This site asks a binder to cover an exposed loop and the start of a helix, where backbone groups need hydrogen-bond partners, while accommodating both acidic and basic side chains nearby. It belongs to a PAS domain-containing protein from Alcaligenaceae. All structures and binding outcomes here are computational predictions, not measurements.

Target, possibly a single domain: MHSTIDTRMLNIAQEAALHGIGPMSLGEALTAALILNRCDWLRERGYSIAEALDRIGPEWTARLREVERQFYDDVTQARLRFTFEILPHPADSGCFTLRLLEGGQEVGGGQFSTHGKVTRFTDEQSAYDEALATGRSWLVAKQAAVFPELSQ

Starting 79-residue minibinder: MTKDEALEALAAEFDRQPGSPRVMELAEQAIRASSLEEIHRLFVLMSKTMEAKGAHGLFDELDAIEKRFIRAHKERAAQ

The two are predicted to dock like this:
Amino acid sequence: MHSTIDTRMLNIAQEAALHGIGPMSLGEALTAALILNRCDWLRERGYSIAEALDRIGPEWTARLREVERQFYDDVTQARLRFTFEILPHPADSGCFTLRLLEGGQEVGGGQFSTHGKVTRFTDEQSAYDEALATGRSWLVAKQAAVFPELSQ
Amino acid sequence: MTKDEALEALAAEFDRQPGSPRVMELAEQAIRASSLEEIHRLFVLMSKTMEAKGAHGLFDELDAIEKRFIRAHKERAAQ
Repeated sequence: MHSTIDTRMLNIAQEAALHGIGPMSLGEALTAALILNRCDWLRERGYSIAEALDRIGPEWTARLREVERQFYDDVTQARLRFTFEILPHPADSGCFTLRLLEGGQEVGGGQFSTHGKVTRFTDEQSAYDEALATGRSWLVAKQAAVFPELSQ
Repeated sequence: MTKDEALEALAAEFDRQPGSPRVMELAEQAIRASSLEEIHRLFVLMSKTMEAKGAHGLFDELDAIEKRFIRAHKERAAQ
């Protein structure tokens, strides 16, 4: 259960993580910068950390730690929706199936085979390695797109 | 009057009497063609002026006014 202040601050963090602080008022922008640990955003507005804490006031300052914790828990949960798996073909030892999953539901993938028509790999390890690299690349991209301003 | 002079006049008038019709007149003149960055700078200046005077109770109202200016800017940019 969140207080009205916590709910407002969480919404600010989410909006900033999606769109940055450009559409925000000063109080909102400083709050977002403090929650998301974006000192560059504080510098854009000409505020030190201490000045920002004073500007948002004691009630909001007191909630920063818990709101930050809750926000990053929410980020983690949102990102866990994306997974992939690589399955060997039961009848074809040179073939692997990459399955890309959102919420447990397949949304993409492909076949990686030593005898593929489109892409053909020289050996079984090469086919597996490319399936793995493809899955990992997709996963990184999907997780980053959830909250683009949180790029690491 | 330059934009910077108008912004300083706006901050001073807001500090003196926030509800003054002159505040809105100066705001309209100062930011009619202003960039989003210039709007942000205006409200930083106003906020620091109010802070120097100990008027912390008006920060919520200042933020609400800023949101109106940002919205007006986005509407002008969208044409």

The binder lays helices 3 and 4 across target residues Gly22 to Glu28 and a neighbouring patch running from Arg45 to Arg55. Substitutions are always in the binder, and each variant is built on and compared with the running best, initially the starting design.

## Variant 1

Helix 4 receives glutamate in place of Phe59, which rests against target Arg55, and arginine in place of Glu66, which contacts target Ser25 and hydrogen-bonds to the Leu26 backbone. Predicted affinity falls sharply, and no reliable complex emerges. Backbone amides at a helix start generally welcome a carboxylate, so arginine probably suits them poorly, though either substitution could be responsible.

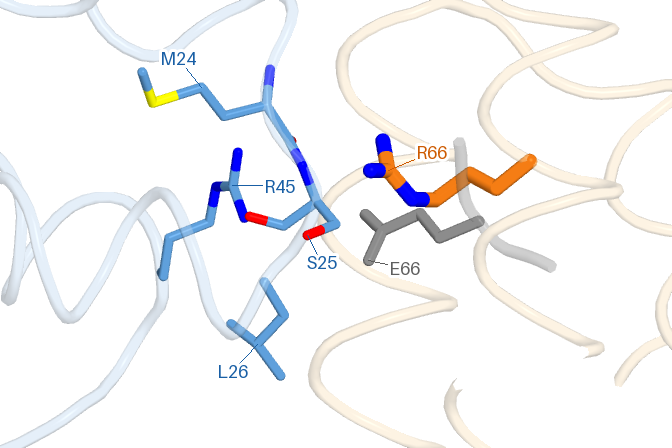
Arginine (orange) in place of Glu66 (gray), overlaid on the earlier pose, with target Ser25 and Leu26 (blue). Only one of the repeated predictions is pictured each time, with dashes for its possible hydrogen bonds; the description keeps to bonds found in a majority of the models.

## Variant 2

Here we have leucine in place of Phe43, lysine in place of Glu66 and leucine in place of Ile70. The originals respectively graze target Leu26, bond to its backbone and lie against target Pro23. The predicted loss is large. No dependable pose remains to inspect, but charge reversal at position 66 is again a suspect.

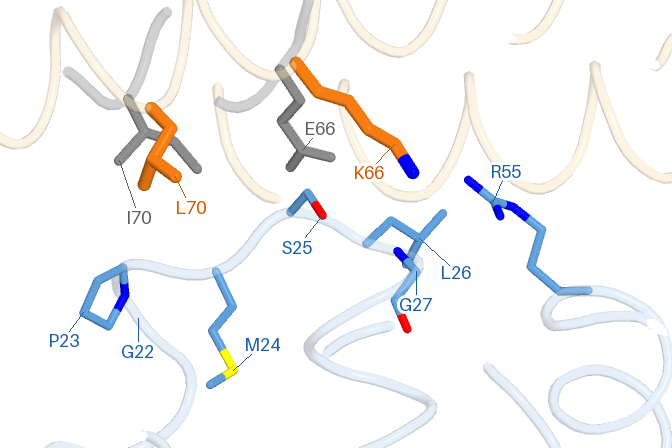
Lysine and leucine in place of Glu66 and Ile70, overlaid on the earlier pose near target Pro23 and Leu26.

## Variant 3

Asparagine in place of Ser47, a hydrogen-bond partner of target Arg55, accompanies serine in place of Glu66, the partner of target Leu26. This is predicted to bind far worse and cannot be placed confidently. Simply removing the carboxylate may be costly, although Asn47 could contribute.

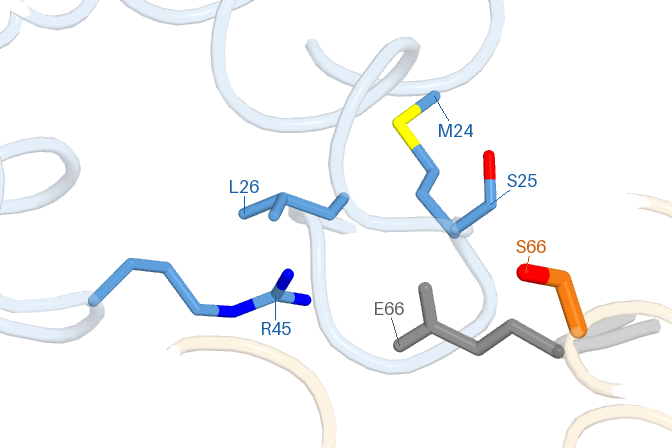
Serine in place of Glu66, overlaid on the earlier pose beside target Ser25 and Leu26.

## Variant 4

Helix 4 takes glutamate in place of Arg71, which has no stable target contact, and tryptophan in place of Lys74, which brushes target Pro23. Predicted affinity rises, and both enter the running best. Glu71 stays off the target and Trp74 only brushes the proline. The benefit may be indirect: Glu66 now packs against target Leu26, and Lys67 trades contact with target Ser25 for a hydrogen bond to the Pro23 backbone.

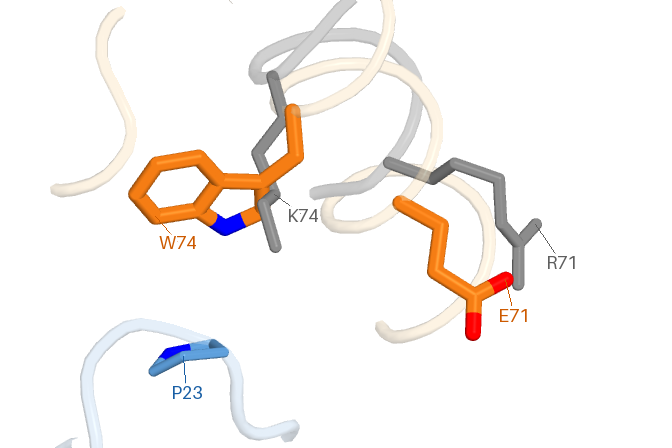
Tryptophan in place of Lys74 and glutamate in place of Arg71, with target Pro23.

## Variant 5

Isoleucine in place of Phe59, against target Arg55, comes with glutamate in place of Lys67, which bonds to the target's Pro23 backbone and forms a salt bridge with its Glu28. The pair is predicted to be very harmful, leaving the pose unresolved. Repulsion between Glu67 and target Glu28 is a plausible contributor.

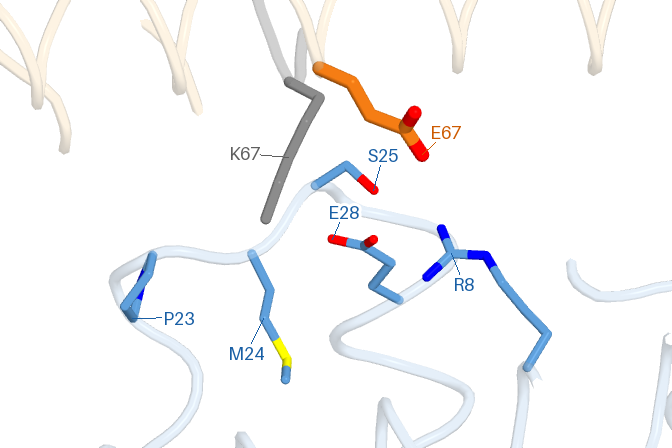
Glutamate in place of Lys67, with target Pro23 and Glu28.

## Variant 6

This variant puts tyrosine in place of Lys67, the partner of target Glu28, and phenylalanine in place of Ile70, which now sits on target Pro23 and Met24. It underperforms badly in silico and finds no convincing pose. The rings may crowd the loop, and tyrosine cannot preserve the salt bridge.

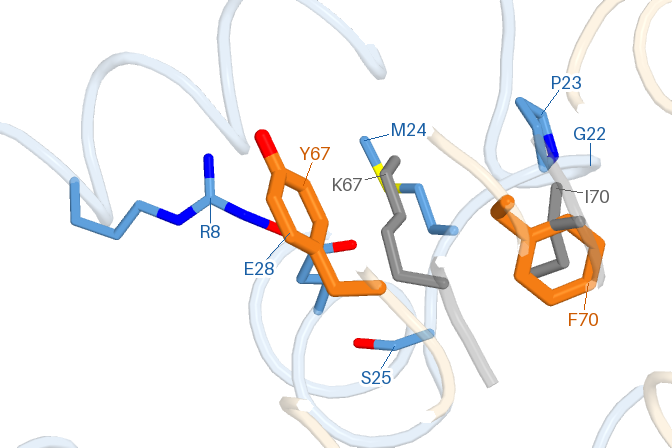
Tyrosine and phenylalanine in place of Lys67 and Ile70, with target Pro23, Met24 and Glu28.

## Variant 7

Helix 3 receives aspartate in place of Ser47, which hydrogen-bonds to target Arg55, and glutamine in place of Glu51, which lies near the similarly charged target Asp54. The result is a large predicted loss.

Locally, the new contacts look attractive. Asp47 forms a salt bridge with the target's Arg55, bonds to its Tyr47 and touches its Leu26, while Gln51 skims target Tyr47 and Arg55. Elsewhere, binder His40 gains a bond to the target's Met24 backbone, but Lys67 loses its backbone bond and Ile70 leaves that methionine. Perhaps the binder shifts unfavorably on the loop; the contacts alone do not explain so large a loss.

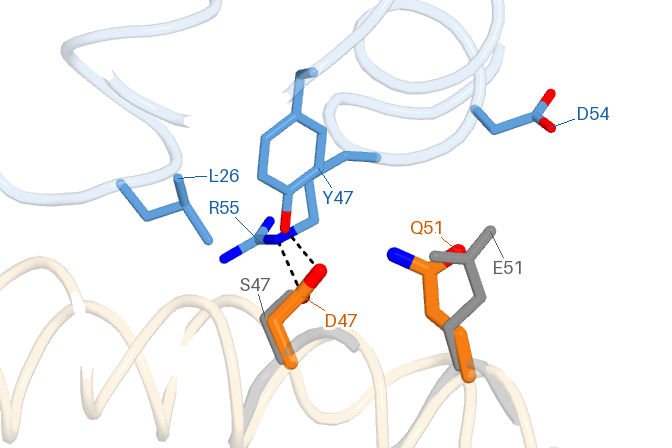
Aspartate and glutamine in place of Ser47 and Glu51, with target Tyr47, Asp54 and Arg55.

## Variant 8

The substitutions are asparagine in place of both His40 and His56, and serine in place of Lys67. His40 hydrogen-bonds to target Arg45 and the Gly22 backbone, His56 grazes target Asp54, and Lys67 pairs with target Glu28. Predicted affinity falls. Asn40 merely rests against target Arg45, Asn56 has no stable contact, and Ser67 scarcely reaches target Ser25. The shorter side chains probably cannot span the gaps to their polar partners.

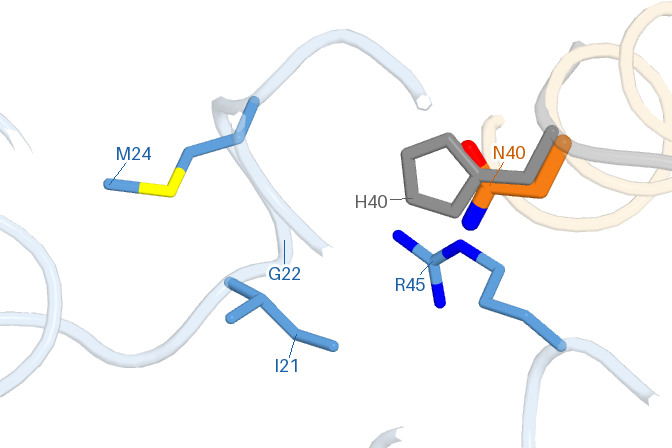
Asparagine in place of His40, with target Gly22 and Arg45.

## Variant 9

Valine in place of Leu62, lightly touching target Arg55, joins leucine in place of Lys67, which engages target Pro23 and Glu28. The variant is predicted to bind worse. Val62 stays peripheral, while Leu67 lies against target Met24, Ser25 and Glu28. That packing apparently fails to repay the lost salt bridge and backbone bond.

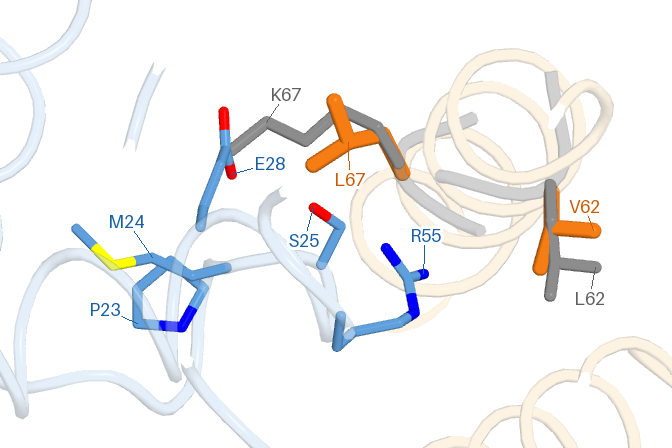
Valine and leucine in place of Leu62 and Lys67, with target Met24, Glu28 and Arg55.

## Variant 10

Tyrosine goes in place of Phe59, beside target Arg55, and alanine in place of Glu66, which engages target Ser25 and Leu26. Predicted affinity drops steeply, with no trustworthy pose. Alanine cannot supply the side-chain hydrogen bond, which fits the earlier losses involving position 66, though tyrosine's effect is not separable.

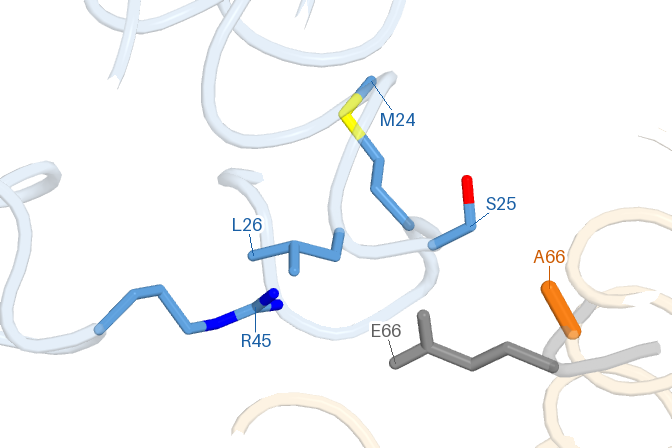
Alanine in place of Glu66, overlaid on the earlier pose near target Ser25 and Leu26.

## Variant 11

Arginine in place of Glu8, off the interface on helix 1, comes with leucine in place of both Phe59, against target Arg55, and Trp74, grazing target Pro23. The set is predicted to be harmless but no improvement, so the running best stays. Leu59 keeps the arginine contact, Leu74 settles onto the proline, and binder Glu51 gains contacts with target Tyr47 and Arg55. Position 59 seems not to require an aromatic ring.

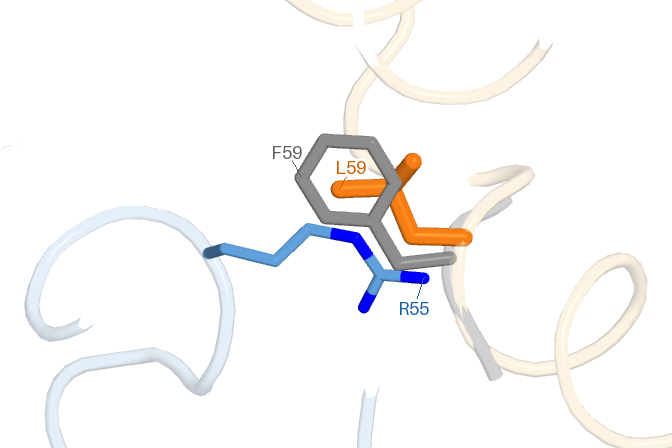
Leucine in place of Phe59, with target Arg55.

## Variant 12

Helix 4 takes tyrosine in place of His56, leucine in place of Phe59 and arginine in place of Ile70. On the target, the originals respectively skim Asp54, contact Arg55, and cover Pro23 and Met24. A large predicted loss follows, without a credible pose. Since Leu59 appears tolerated in variant 11, suspicion falls on Tyr56 or on placing a charge against the nonpolar proline.

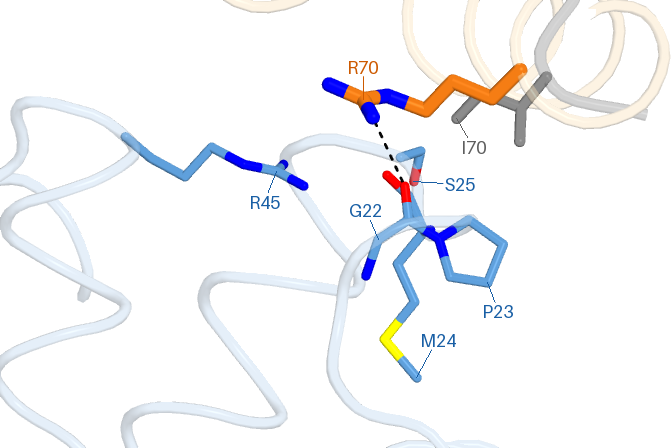
Arginine in place of Ile70, with target Pro23 and Met24.

## Variant 13

Glutamate in place of Phe59 and aspartate in place of Ile70 change the residues lying against target Arg55 and the Pro23–Met24 segment. They are predicted to be very harmful, and the binder's placement is uncertain. Both positions probably depend on nonpolar packing, even though one faces an arginine.

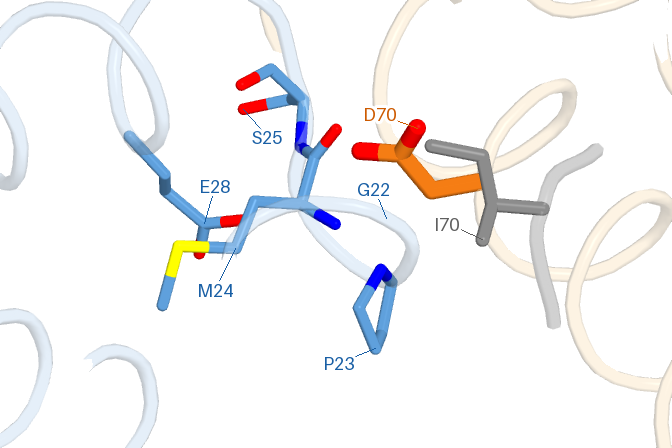
Aspartate in place of Ile70, overlaid on the earlier pose beside target Pro23 and Met24.

## Variant 14

This variant has glutamate in place of Asp15 on helix 1, alanine in place of Leu45 on helix 3, and leucine in place of Trp74. Only the tryptophan reaches the target, just brushing Pro23. The combination outperforms in silico and becomes the running best.

Leu74 packs onto the proline, while Glu15 and Ala45 make no lasting contact. Binder Glu51 engages target Tyr47 and Arg55 and leaves Asp54, although Glu66 loses its packing against target Leu26. Leucine may fit the proline better, but it also appears in the neutral variant 11, so it cannot take sole credit.

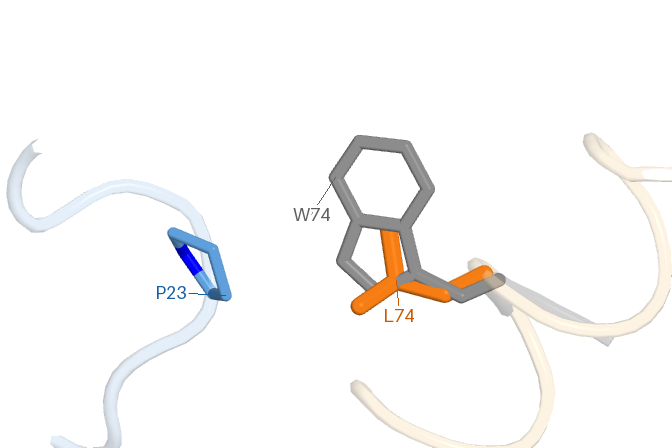
Leucine in place of Trp74, with target Pro23.

## Variant 15

Aspartate in place of Phe59, against target Arg55, is paired with phenylalanine in place of Ile70, over target Pro23 and Met24. This is predicted to bind much worse, and no reliable pose results. Lost nonpolar surface at 59 or excess bulk at 70 could account for it.

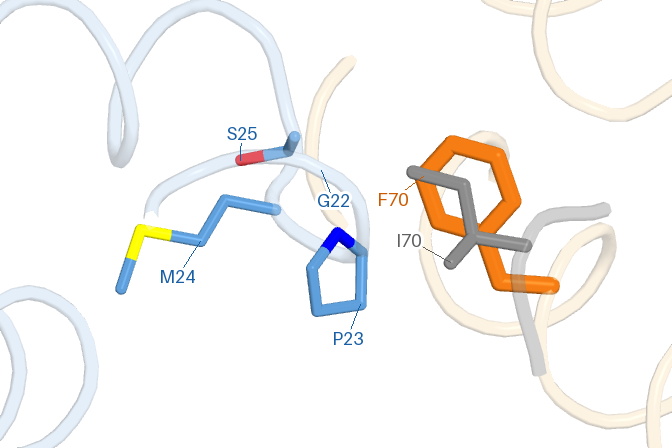
Phenylalanine in place of Ile70, with target Pro23 and Met24.

## Variant 16

Threonine goes in place of Phe59 and phenylalanine in place of Leu74, which rest on target Arg55 and Pro23 respectively. The predicted loss is large and the pose unsettled. Because position 74 has already accommodated tryptophan, the small, polar threonine is the likelier cause.

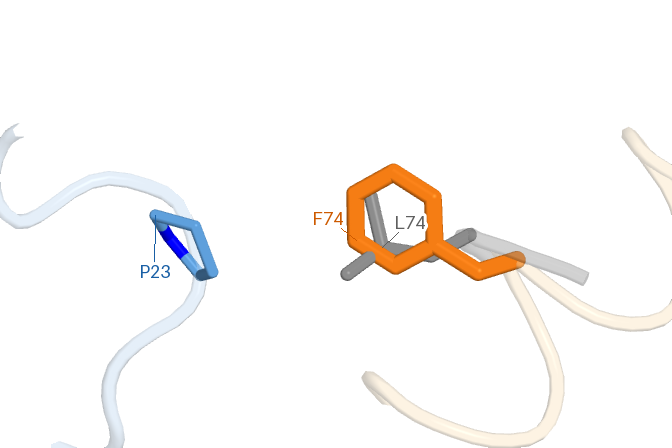
Phenylalanine in place of Leu74, overlaid on the earlier pose with target Pro23.

## Variant 17

Asparagine in place of Phe59, beside target Arg55, accompanies glutamine in place of Lys67, the partner of target Pro23 and Glu28. The variant underperforms severely in silico. Asn59 still touches the arginine, and Gln67 bonds to the target's Ser25 backbone. These neutral amides probably replace neither the hydrophobic surface nor the salt bridge.

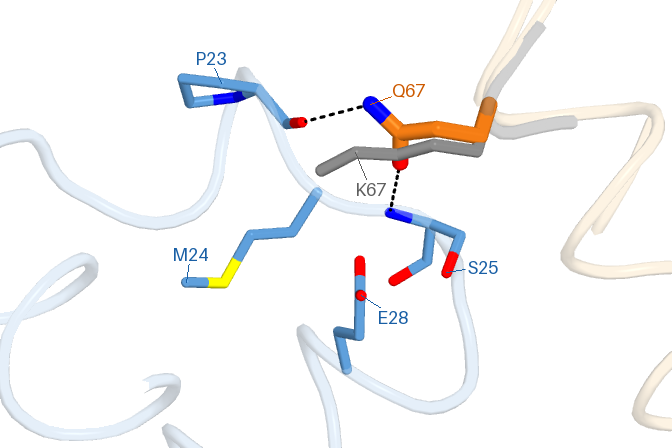
Glutamine in place of Lys67, with target Pro23, Ser25 and Glu28.

## Variant 18

Here aspartate stands in place of Glu66, which bonds to the target's Leu26 backbone, and glutamine in place of Lys67, which pairs with target Glu28. Predicted affinity falls a long way, with no dependable complex. Aspartate keeps the charge but may lack the reach, and losing the lysine could matter as much.

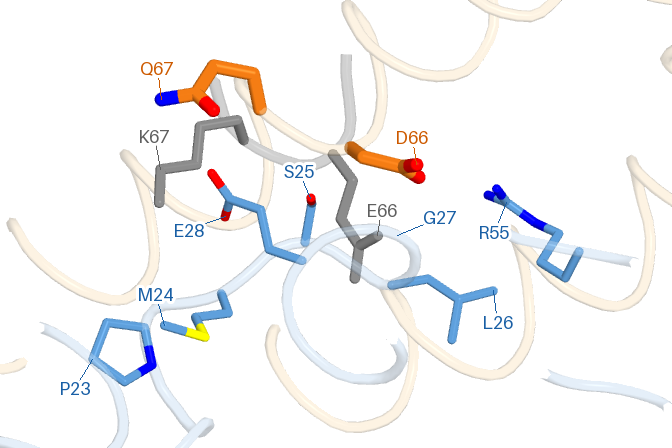
Aspartate and glutamine in place of Glu66 and Lys67, overlaid on the earlier pose near target Leu26 and Glu28.

## Variant 19

Arginine in place of Glu8 on helix 1 comes with histidine in place of Lys53 on helix 3; neither original contacts the target consistently. The pair is predicted to be helpful and is carried forward. The new side chains also stay off the target. Binder Ser47 and Glu51 lose hydrogen bonds to target Tyr47, and binder Lys48 loses its salt bridge with target Glu51, so the contacts do not explain the gain.

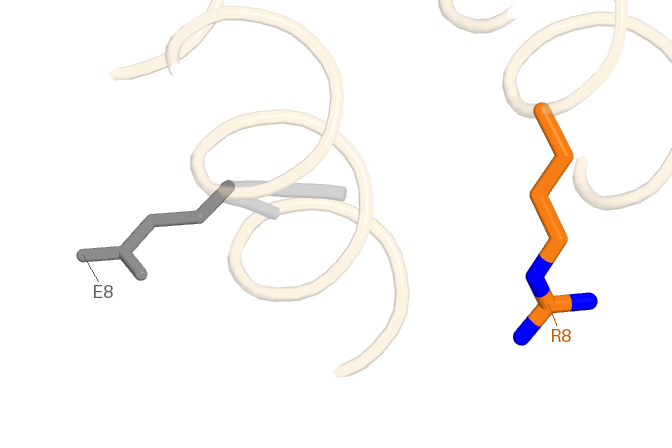
Arginine in place of Glu8, with the old binder overlaid on the new pose and no target residue close enough to draw.

## What the predictions favor

Variant 19 is the overall best and is predicted to bind far better than the starting design, with a confidently modelled interface. It carries Arg8, Glu15, Ala45, His53, Glu71 and Leu74.

Final sequence: MTKDEALRALAAEFERQPGSPRVMELAEQAIRASSLEEIHRLFVAMSKTMEAHGAHGLFDELDAIEKRFIEAHLERAAQ

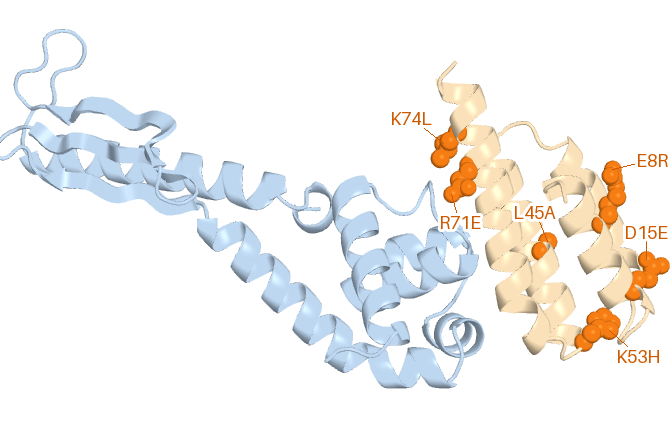
The final complex, with the target pale blue, the binder pale orange and side chains differing from the start as orange spheres.

The predictions favor preserving the core interface, since the gains come from substitutions at its edge or outside it. On binder helix 4, that means glutamate at 66 for the target's Leu26 backbone and lysine at 67 for its Glu28 and Pro23 backbone. Nonpolar residues flank these: phenylalanine or leucine at 59 against target Arg55, isoleucine at 70 over target Pro23 and Met24, and leucine at 74 on the proline. Binder Asp63, never varied, links the target's Gly27 backbone and Arg55.

On helix 3, the models favor histidine at 40 for target Gly22 and Arg45, and a small serine at 47 for target Arg55. Binder Leu36, Val44 and Lys48 add packing but remain untested.

The predictions disfavor replacing Glu66 or Lys67, putting small polar or acidic residues at 59, and putting charged or aromatic residues at 70. Every variant combines substitutions, so these preferences are inferences, strongest where several different combinations agree.